Shaping a minibinder for a DUF6879 protein

The target is a DUF6879 domain-containing protein from Actinomycetes, and the sequence used here may be just one domain of it. The site is a mostly helical surface where aromatic rings, prolines and small residues sit beside acidic side chains. The binder is a helical minibinder of 68 residues. All structures here are computed, so every effect on binding is a prediction and not a measurement.

Target sequence: MRWLAADEWRELFDGFHKDAFHLELRDSYGVAGEATRFGRWLAGERQPYEEVAAWFSDWTDKVRAATQAGKTIRRLRVVTEPISDYIAFEWHDTPHNVGAGEDVRWLSRHRLPADLTFPIEGNDFWLLDDAQVVVNHFHDDGRSRGKELITDPDVVAACARVRDLLWELATPHAEYEPVTA

Starting binder: MSKEEVKAKVEKSIEYFRRKAEEAGLGDPNEAKKKALARYGYYKRQAKKFNIDTSEMEKAYEEFMKKV

Backbone model:
Amino acid sequence: MRWLAADEWRELFDGFHKDAFHLELRDSYGVAGEATRFGRWLAGERQPYEEVAAWFSDWTDKVRAATQAGKTIRRLRVVTEPISDYIAFEWHDTPHNVGAGEDVRWLSRHRLPADLTFPIEGNDFWLLDDAQVVVNHFHDDGRSRGKELITDPDVVAACARVRDLLWELATPHAEYEPVTA
Amino acid sequence: MSKEEVKAKVEKSIEYFRRKAEEAGLGDPNEAKKKALARYGYYKRQAKKFNIDTSEMEKAYEEFMKKV
């Protein structure tokens, strides 16, 4: 078990060679720095485009650099429909991920294969270059508990199999119409 | 998508951005910018897979984003 400090995660992500895949399995998160934006969005405020772009810029600059260099970044968001307020907030912001070059797809939890068992106790993860798994651990309330690096070939292979299975079922962001309450 | 389907989508996106630039001032500009960003990002990535030139689409997109 190897927990990553924030700078170790940053170095791993900045250093991936070919492909990065992120599986997101929760209907809400306690992302640092989002609480104010989400609270305002819930109150009916819609931030100007340029403010949201600026908020994303640390991330989208990294994504753009990687994808312009020919690397791929895939993101799969598995969600419960009708979508939660938090997922609706993310969906409205997802153009920034796609615009930076991420391949973002959506999958309703209802469409998961009935016999699917998620690796890593059903935690979110990054899979880097089919060689490194970085597990996103969360408290029950969605706050981050940290990131764990796993390189065990059996775990890596299980994550890659889940990625390949679910990616083919999922809908590209450009074609996704969320079901709302 | 096939290469030919992606070429057609790039051409349709050029028309889309030019039409939206002509319609600037109608509707919510923040929503229009987000829709354009997502469309541009998606088809630019698809076109790159097939080495399809996207310079005209990029120019149309940039003109729309400046105008809105």
């Amino acid at each position: 078990m190897r927990w990553l400090a924030a700078d170790e995660w940053r170095e791993l992500f900045d250093g991936f060679h070919k492909d990065a895949f992120h599986l997101e399995l929760r209907d809400s998160y306690g992302v640092a720095g989002e609480a104010t934006r989400f609270g305002r969005w819930l109150a009916g405020e819609r931030q100007p485009y340029e403010e949201v772009a600026a908020w994303f810029s640390d991330w989208t600059d990294k994504v753009r650099a990687a994808t312009q260099a020919g690397k791929t970044i895939r993101r799969l968001r598995v969600v419960t429909e009708p979508i939660s307020d938090y997922i609706a907030f993310e969906w409205h912001d997802t153009p920034h991920n796609v615009g930076a070059g991420e391949d973002v797809r959506w999958l309703s939890r209802h469409r998961l294969p009935a016999d699917l068992t998620f690796p890593i106790e059903g935690n979110d993860f990054w899979l880097l270059d089919d060689a490194q798994v970085v597990v996103n651990h969360f408290h029950d309330d969605g706050r981050s508990r940290g990131k764990e690096l796993i390189t065990d070939p059996d775990v890596v292979a299980a994550c890659a199999r889940v990625r390949d299975l679910l990616w083919e079922l999922a809908t590209p962001h450009a074609e996704y119409e969320p079901v709302t309450a | 998508m096939s290469k030919e389907e992606v070429k057609a989508k790039v051409e349709k996106s050029i028309e889309y951005f030019r039409r939206k630039a002509e319609e600037a001032g109608l509707g919510d500009p923040n929503e229009a910018k987000k829709k354009a960003l997502a469309r541009y990002g998606y088809y630019k990535r698809q076109a790159k897979k097939f080495n399809i030139d996207t310079s005209e689409m990029e120019k149309a997109y940039e003109e729309f984003m400046k105008k809105v």

The binder meets the target mainly through its second helix. Its N30, K33, K34 and L37 gather around target Y49, joined by M65 from the third helix. Farther along, binder A38 rests on target P95, Y42 lies against target P172 and A174, and R45 forms a salt bridge with target D103. Each step is compared with the baseline, the best design so far.

Step 1 pairs N30→D in the second helix with M57→F in the third. Think of the pair as about neutral for predicted binding. Aspartate is shaped much like asparagine, and it keeps both the packing on target P48 and Y49 and the hydrogen bond to the Y49 backbone. Position 57 makes no lasting contact either way. Binder E31 and K34 gain hydrogen bonds to target H92 with no clear benefit, and the baseline stays.

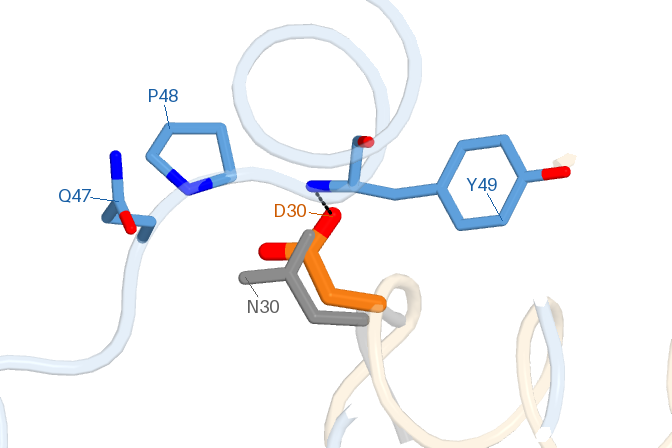
N30→D beside target Q47, P48 and Y49, with the old side chain gray, the new one orange and target residues blue. In every panel, a dashed line is a polar contact in that particular model; some don't hold up in repeat predictions, and the text doesn't count them.

Step 2 makes N30→D and K34→S in the binder, which greatly weakens predicted binding. The model no longer places the binder reliably. K34 had stretched across target Y49 and P95 and hydrogen bonded to the H92 backbone. Since D30 is tolerated in step 1, the likelier cause is that serine is too short for that job.

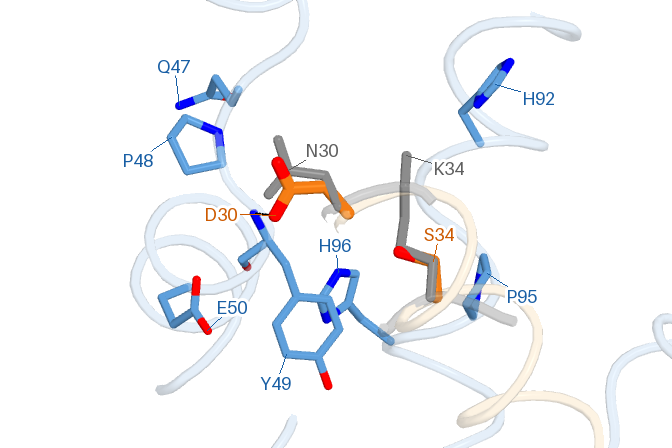
N30→D and K34→S with target Y49, H92, P95 and their neighbors.

Step 3 combines V10→I in the first helix with E31→Y in the second, and the prediction is strongly unfavorable. V10 had no steady contact, and E31 only grazed target H92. The variant has no dependable bound position, a loss those sparse contacts do not explain.

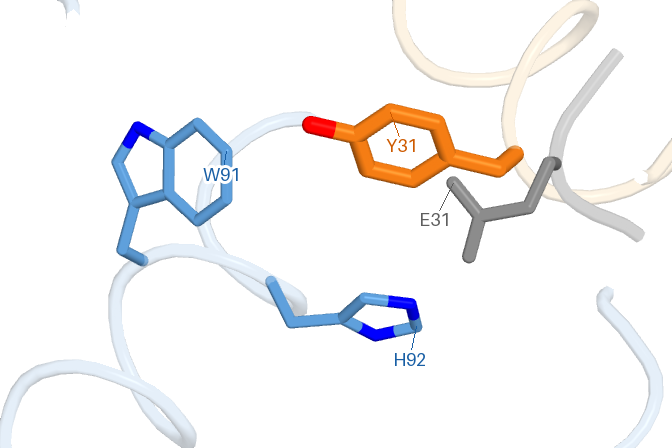
E31→Y near target W91 and H92.

If N30→M and R45→S are applied, as in step 4, binding is expected to drop sharply. These residues hold opposite ends of the contact helix: N30 bonds to the target's Y49 backbone, and R45 to its E102 backbone and D103. Methionine lacks the polar amide, and serine lacks arginine's reach and charge. Either loss could be why the docking becomes uncertain.

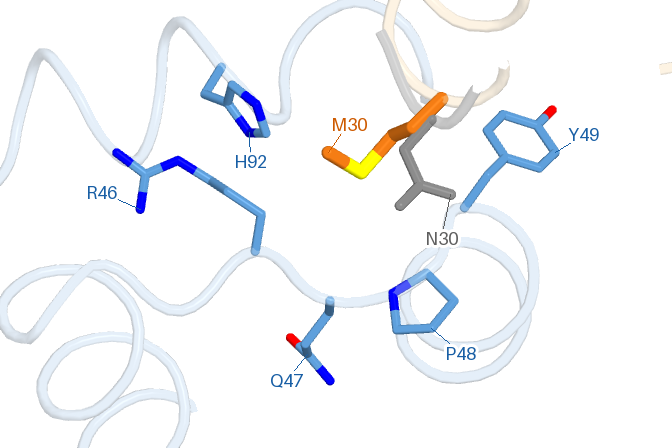
N30→M near target R46, Q47, P48, Y49 and H92.

In step 5's variant, K34→E with L37→Y, the modeled interaction is far weaker, and no convincing complex forms. L37 had nestled among target Y49, P95, H96 and G99, where tyrosine may be too bulky. Glutamate at 34 reverses a charge facing an acidic surface, which could hurt as well.

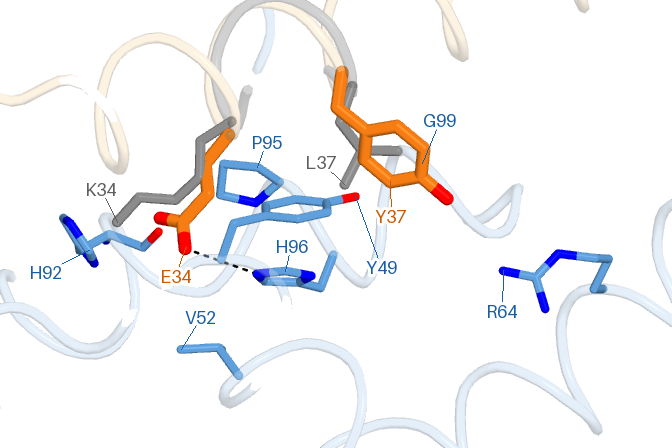
L37→Y and K34→E among target residues including Y49, H92, P95, H96 and G99.

Following K33→W and G41→L in step 6, the binder is predicted to bind much more weakly, with its placement left unresolved. K33 had lain against target Y49 and paired with E50, while G41 just brushed target V98 and G99. Tryptophan cannot keep the salt bridge, and both changes add bulk that may not fit.

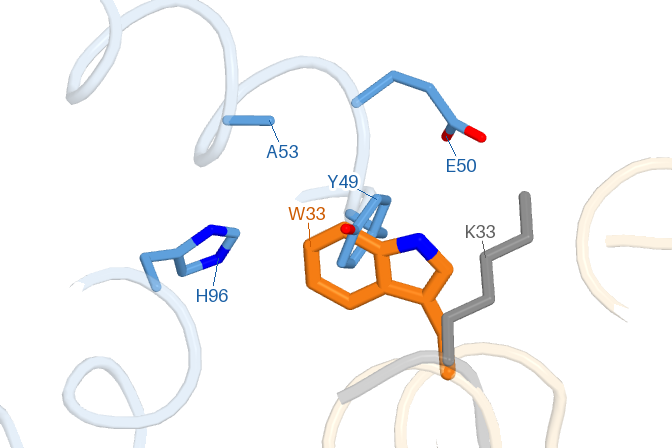
K33→W, with the variant laid onto the earlier design's pose, near target Y49, E50, A53 and H96.

Step 7 brings K33→V and R45→K. Think of these as a large downgrade to predicted binding, with no trustworthy pose to inspect. Valine gives up the charge that paired with target E50. Lysine keeps the charge at 45, but may not bridge target E102 and D103 as arginine's broad tip does.

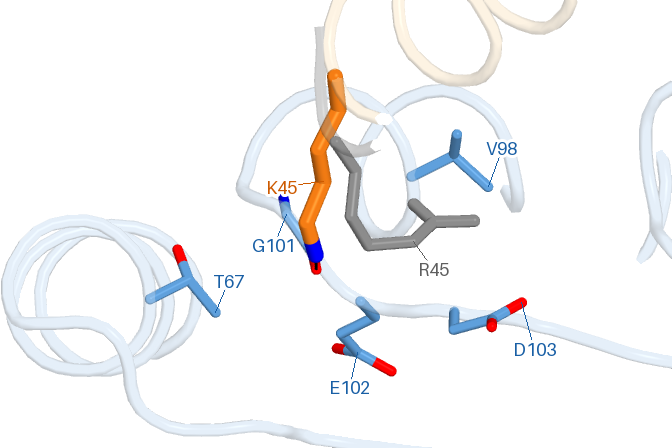
R45→K with target T67, V98, G101, E102 and D103.

Step 8 puts K33→F and G41→F in the binder, which weakens computed binding. F33 still touches target Y49 but loses the salt bridge, and F41 rests on target G99. Binder K9 and E31 gain contacts, yet N30 lets go of target P48 and the Y49 backbone, and L37 leaves target H96. The rings seem to fit at their neighbors' expense. The starting design remains the baseline.

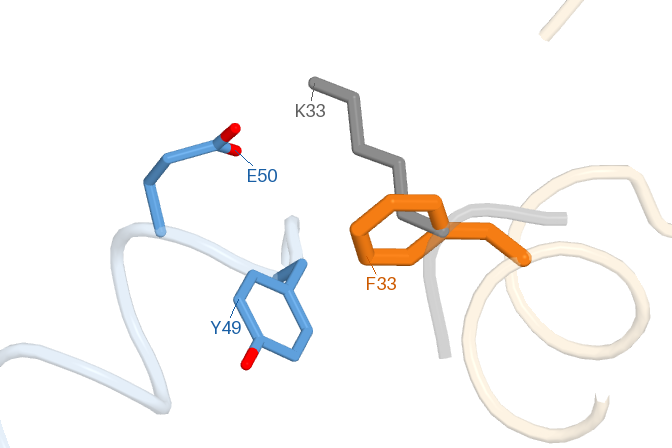
K33→F beside target Y49 and E50.

Step 9 joins N30→D with G41→S, and the prediction is strongly favorable. Serine settles against target V98, which glycine hardly reached. D30 keeps asparagine's contacts, though it sits near the like charge of target E50. Binder K9 and K34 gain salt bridges to target E175 and D93, respectively, and E31 bonds to target H92, while L37 and R45 lose some packing.

Given the neutral result in step 1, serine is the likelier contributor, perhaps by filling a small gap without crowding it, but it is never tested alone. Both changes enter the new baseline.

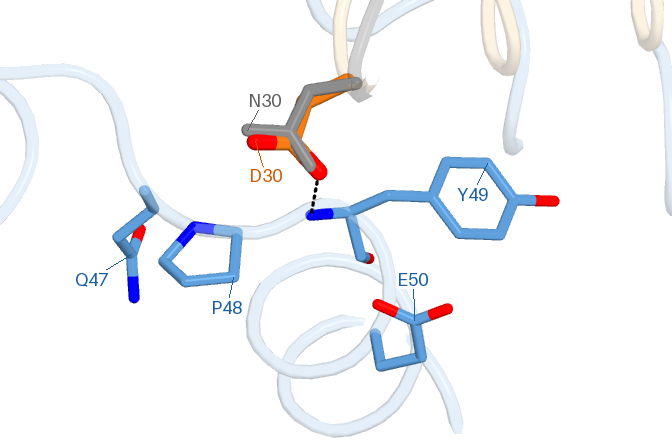
N30→D with target Q47, P48, Y49 and E50.

If K35→R and E56→A are added, as in step 10, predicted binding goes up. On the second helix, K35 had no steady partner, whereas arginine lies against target W91 and forms a salt bridge with E177. Its flat, charged tip suits an aromatic ring beside an acid. Position 56, in the third helix, makes no steady contact before or after, so R35 is the more plausible cause. Binder L37 also regains target P95, and M65 packs against target Y49. Both changes are carried forward.

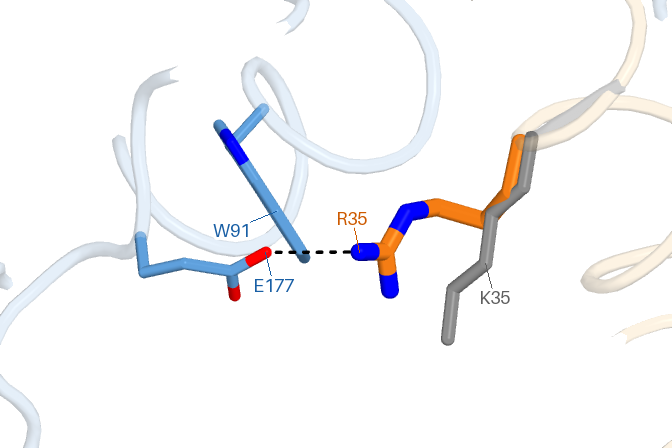
K35→R with target W91 and E177.

In step 11's variant, Y42→I with R45→Q, the predicted interaction is greatly weakened, and the model cannot settle on a bound arrangement. In the baseline, Y42 covers target P172 and A174, while R45 touches target G101 and bonds to the backbones of V98 and E102. Isoleucine lacks the broad ring, and glutamine is shorter and uncharged, so both holds may loosen.

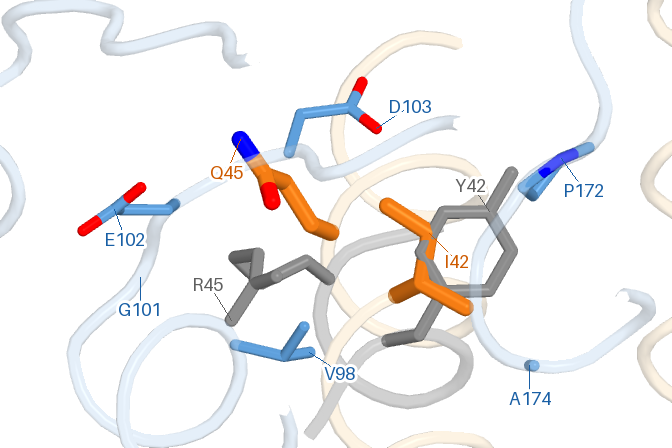
Y42→I and R45→Q with target V98, G101, E102, D103, P172 and A174.

Following E31→Y and A38→I in step 12, the binder is expected to bind far more weakly, and its position is uncertain. A38 had fitted against target P95 and V98, probably with little room for a branched side chain. However, E31→Y also replaces a hydrogen bond partner of target H92, so the blame cannot be assigned.

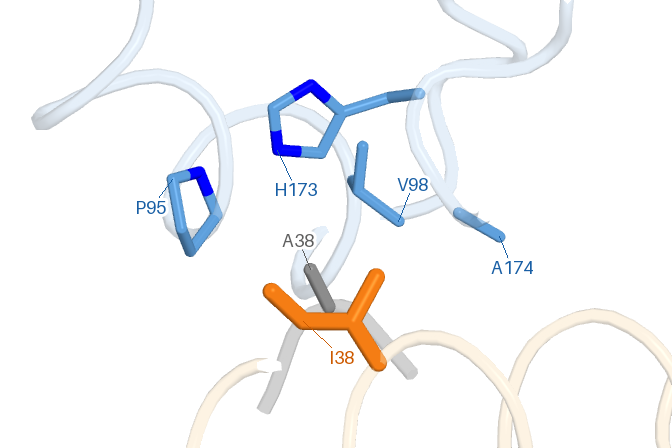
A38→I near target P95, V98, H173 and A174.

Step 13 tries E31→K and R45→G. Think of them as a downgrade to modeled binding. K31 loses touch with target H92, and G45 only skims the stretch where arginine made backbone hydrogen bonds. The binder shifts, taking D30 off target P48 and Y49 and bringing K34 near the like charge of target R46.

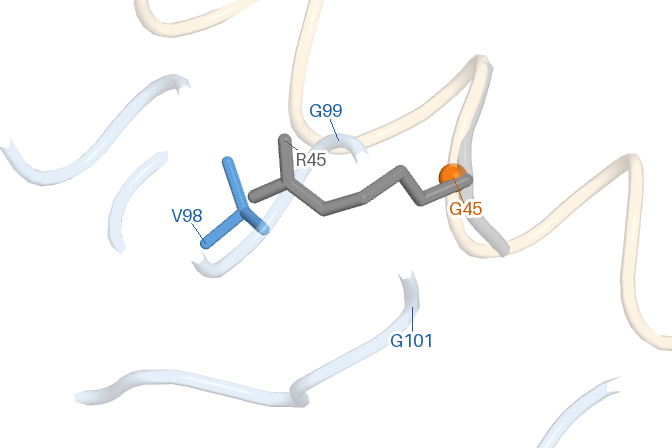
R45→G near target V98, G99 and G101, with the old binder laid onto the new pose.

Step 14 makes E31→Y and M65→L in the binder, which greatly weakens predicted binding. Tyrosine still touches target H92 but without the hydrogen bond, and leucine loses methionine's contact with target Y49. Binder K34 also gives up its packing and backbone bond at target H92, and L37 slips off target P95. Every variant carrying Y31 has fared much worse, which casts suspicion on it, though it always comes with another change.

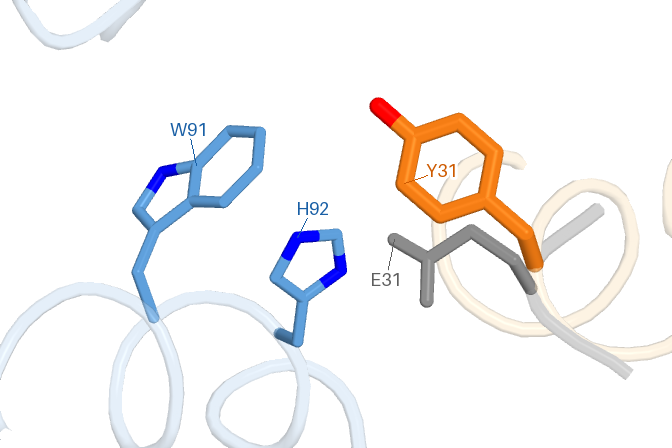
E31→Y beside target W91 and H92.

Step 15 combines E31→S with S41→Q, and the prediction is strongly unfavorable. S31 scarcely reaches target H92, and Q41 trades packing on target V98 for a faint touch on G99. Binder R39 picks up target A174 and E175, but D30 comes away from target P48 and Y49. This suggests that one end of the site is gained at the cost of the other.

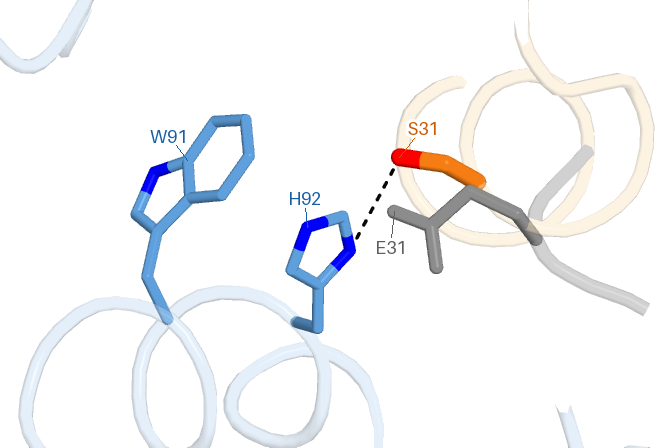
E31→S beside target W91 and H92.

The best design overall comes from step 10. It carries N30→D, K35→R, G41→S and E56→A, has a confidently modeled interface, and is predicted to bind far better than the start.

Final binder: MSKEEVKAKVEKSIEYFRRKAEEAGLGDPDEAKKRALARYSYYKRQAKKFNIDTSAMEKAYEEFMKKV

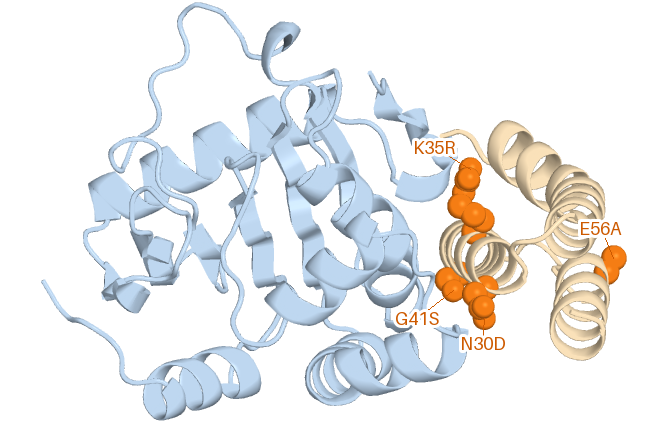
The final complex, with the target pale blue, the binder pale orange and side chains that differ from the start as orange spheres.

For this target, the predictions favor one helix with compact side chains at its center: L37, A38 and S41 against target P95, V98 and G99. At one end, they favor a short polar residue at 30 for the target's Y49 backbone, glutamate at 31 for H92, and the long side chains of K33, K34 and M65 around the Y49 ring. At the other, they favor tyrosines at 42 and 43 near target A174, and arginine at 45 to reach the V98 and E102 backbones. Positive residues at 9, 34 and 35 complement target E175, D93 and E177, respectively.

Because the changes come in pairs, each single-position lesson is an inference. With that limit, the predictions argue against added bulk at 37, 38 or 41, hydrophobic replacements for K33, and giving up E31, K34, Y42 or R45.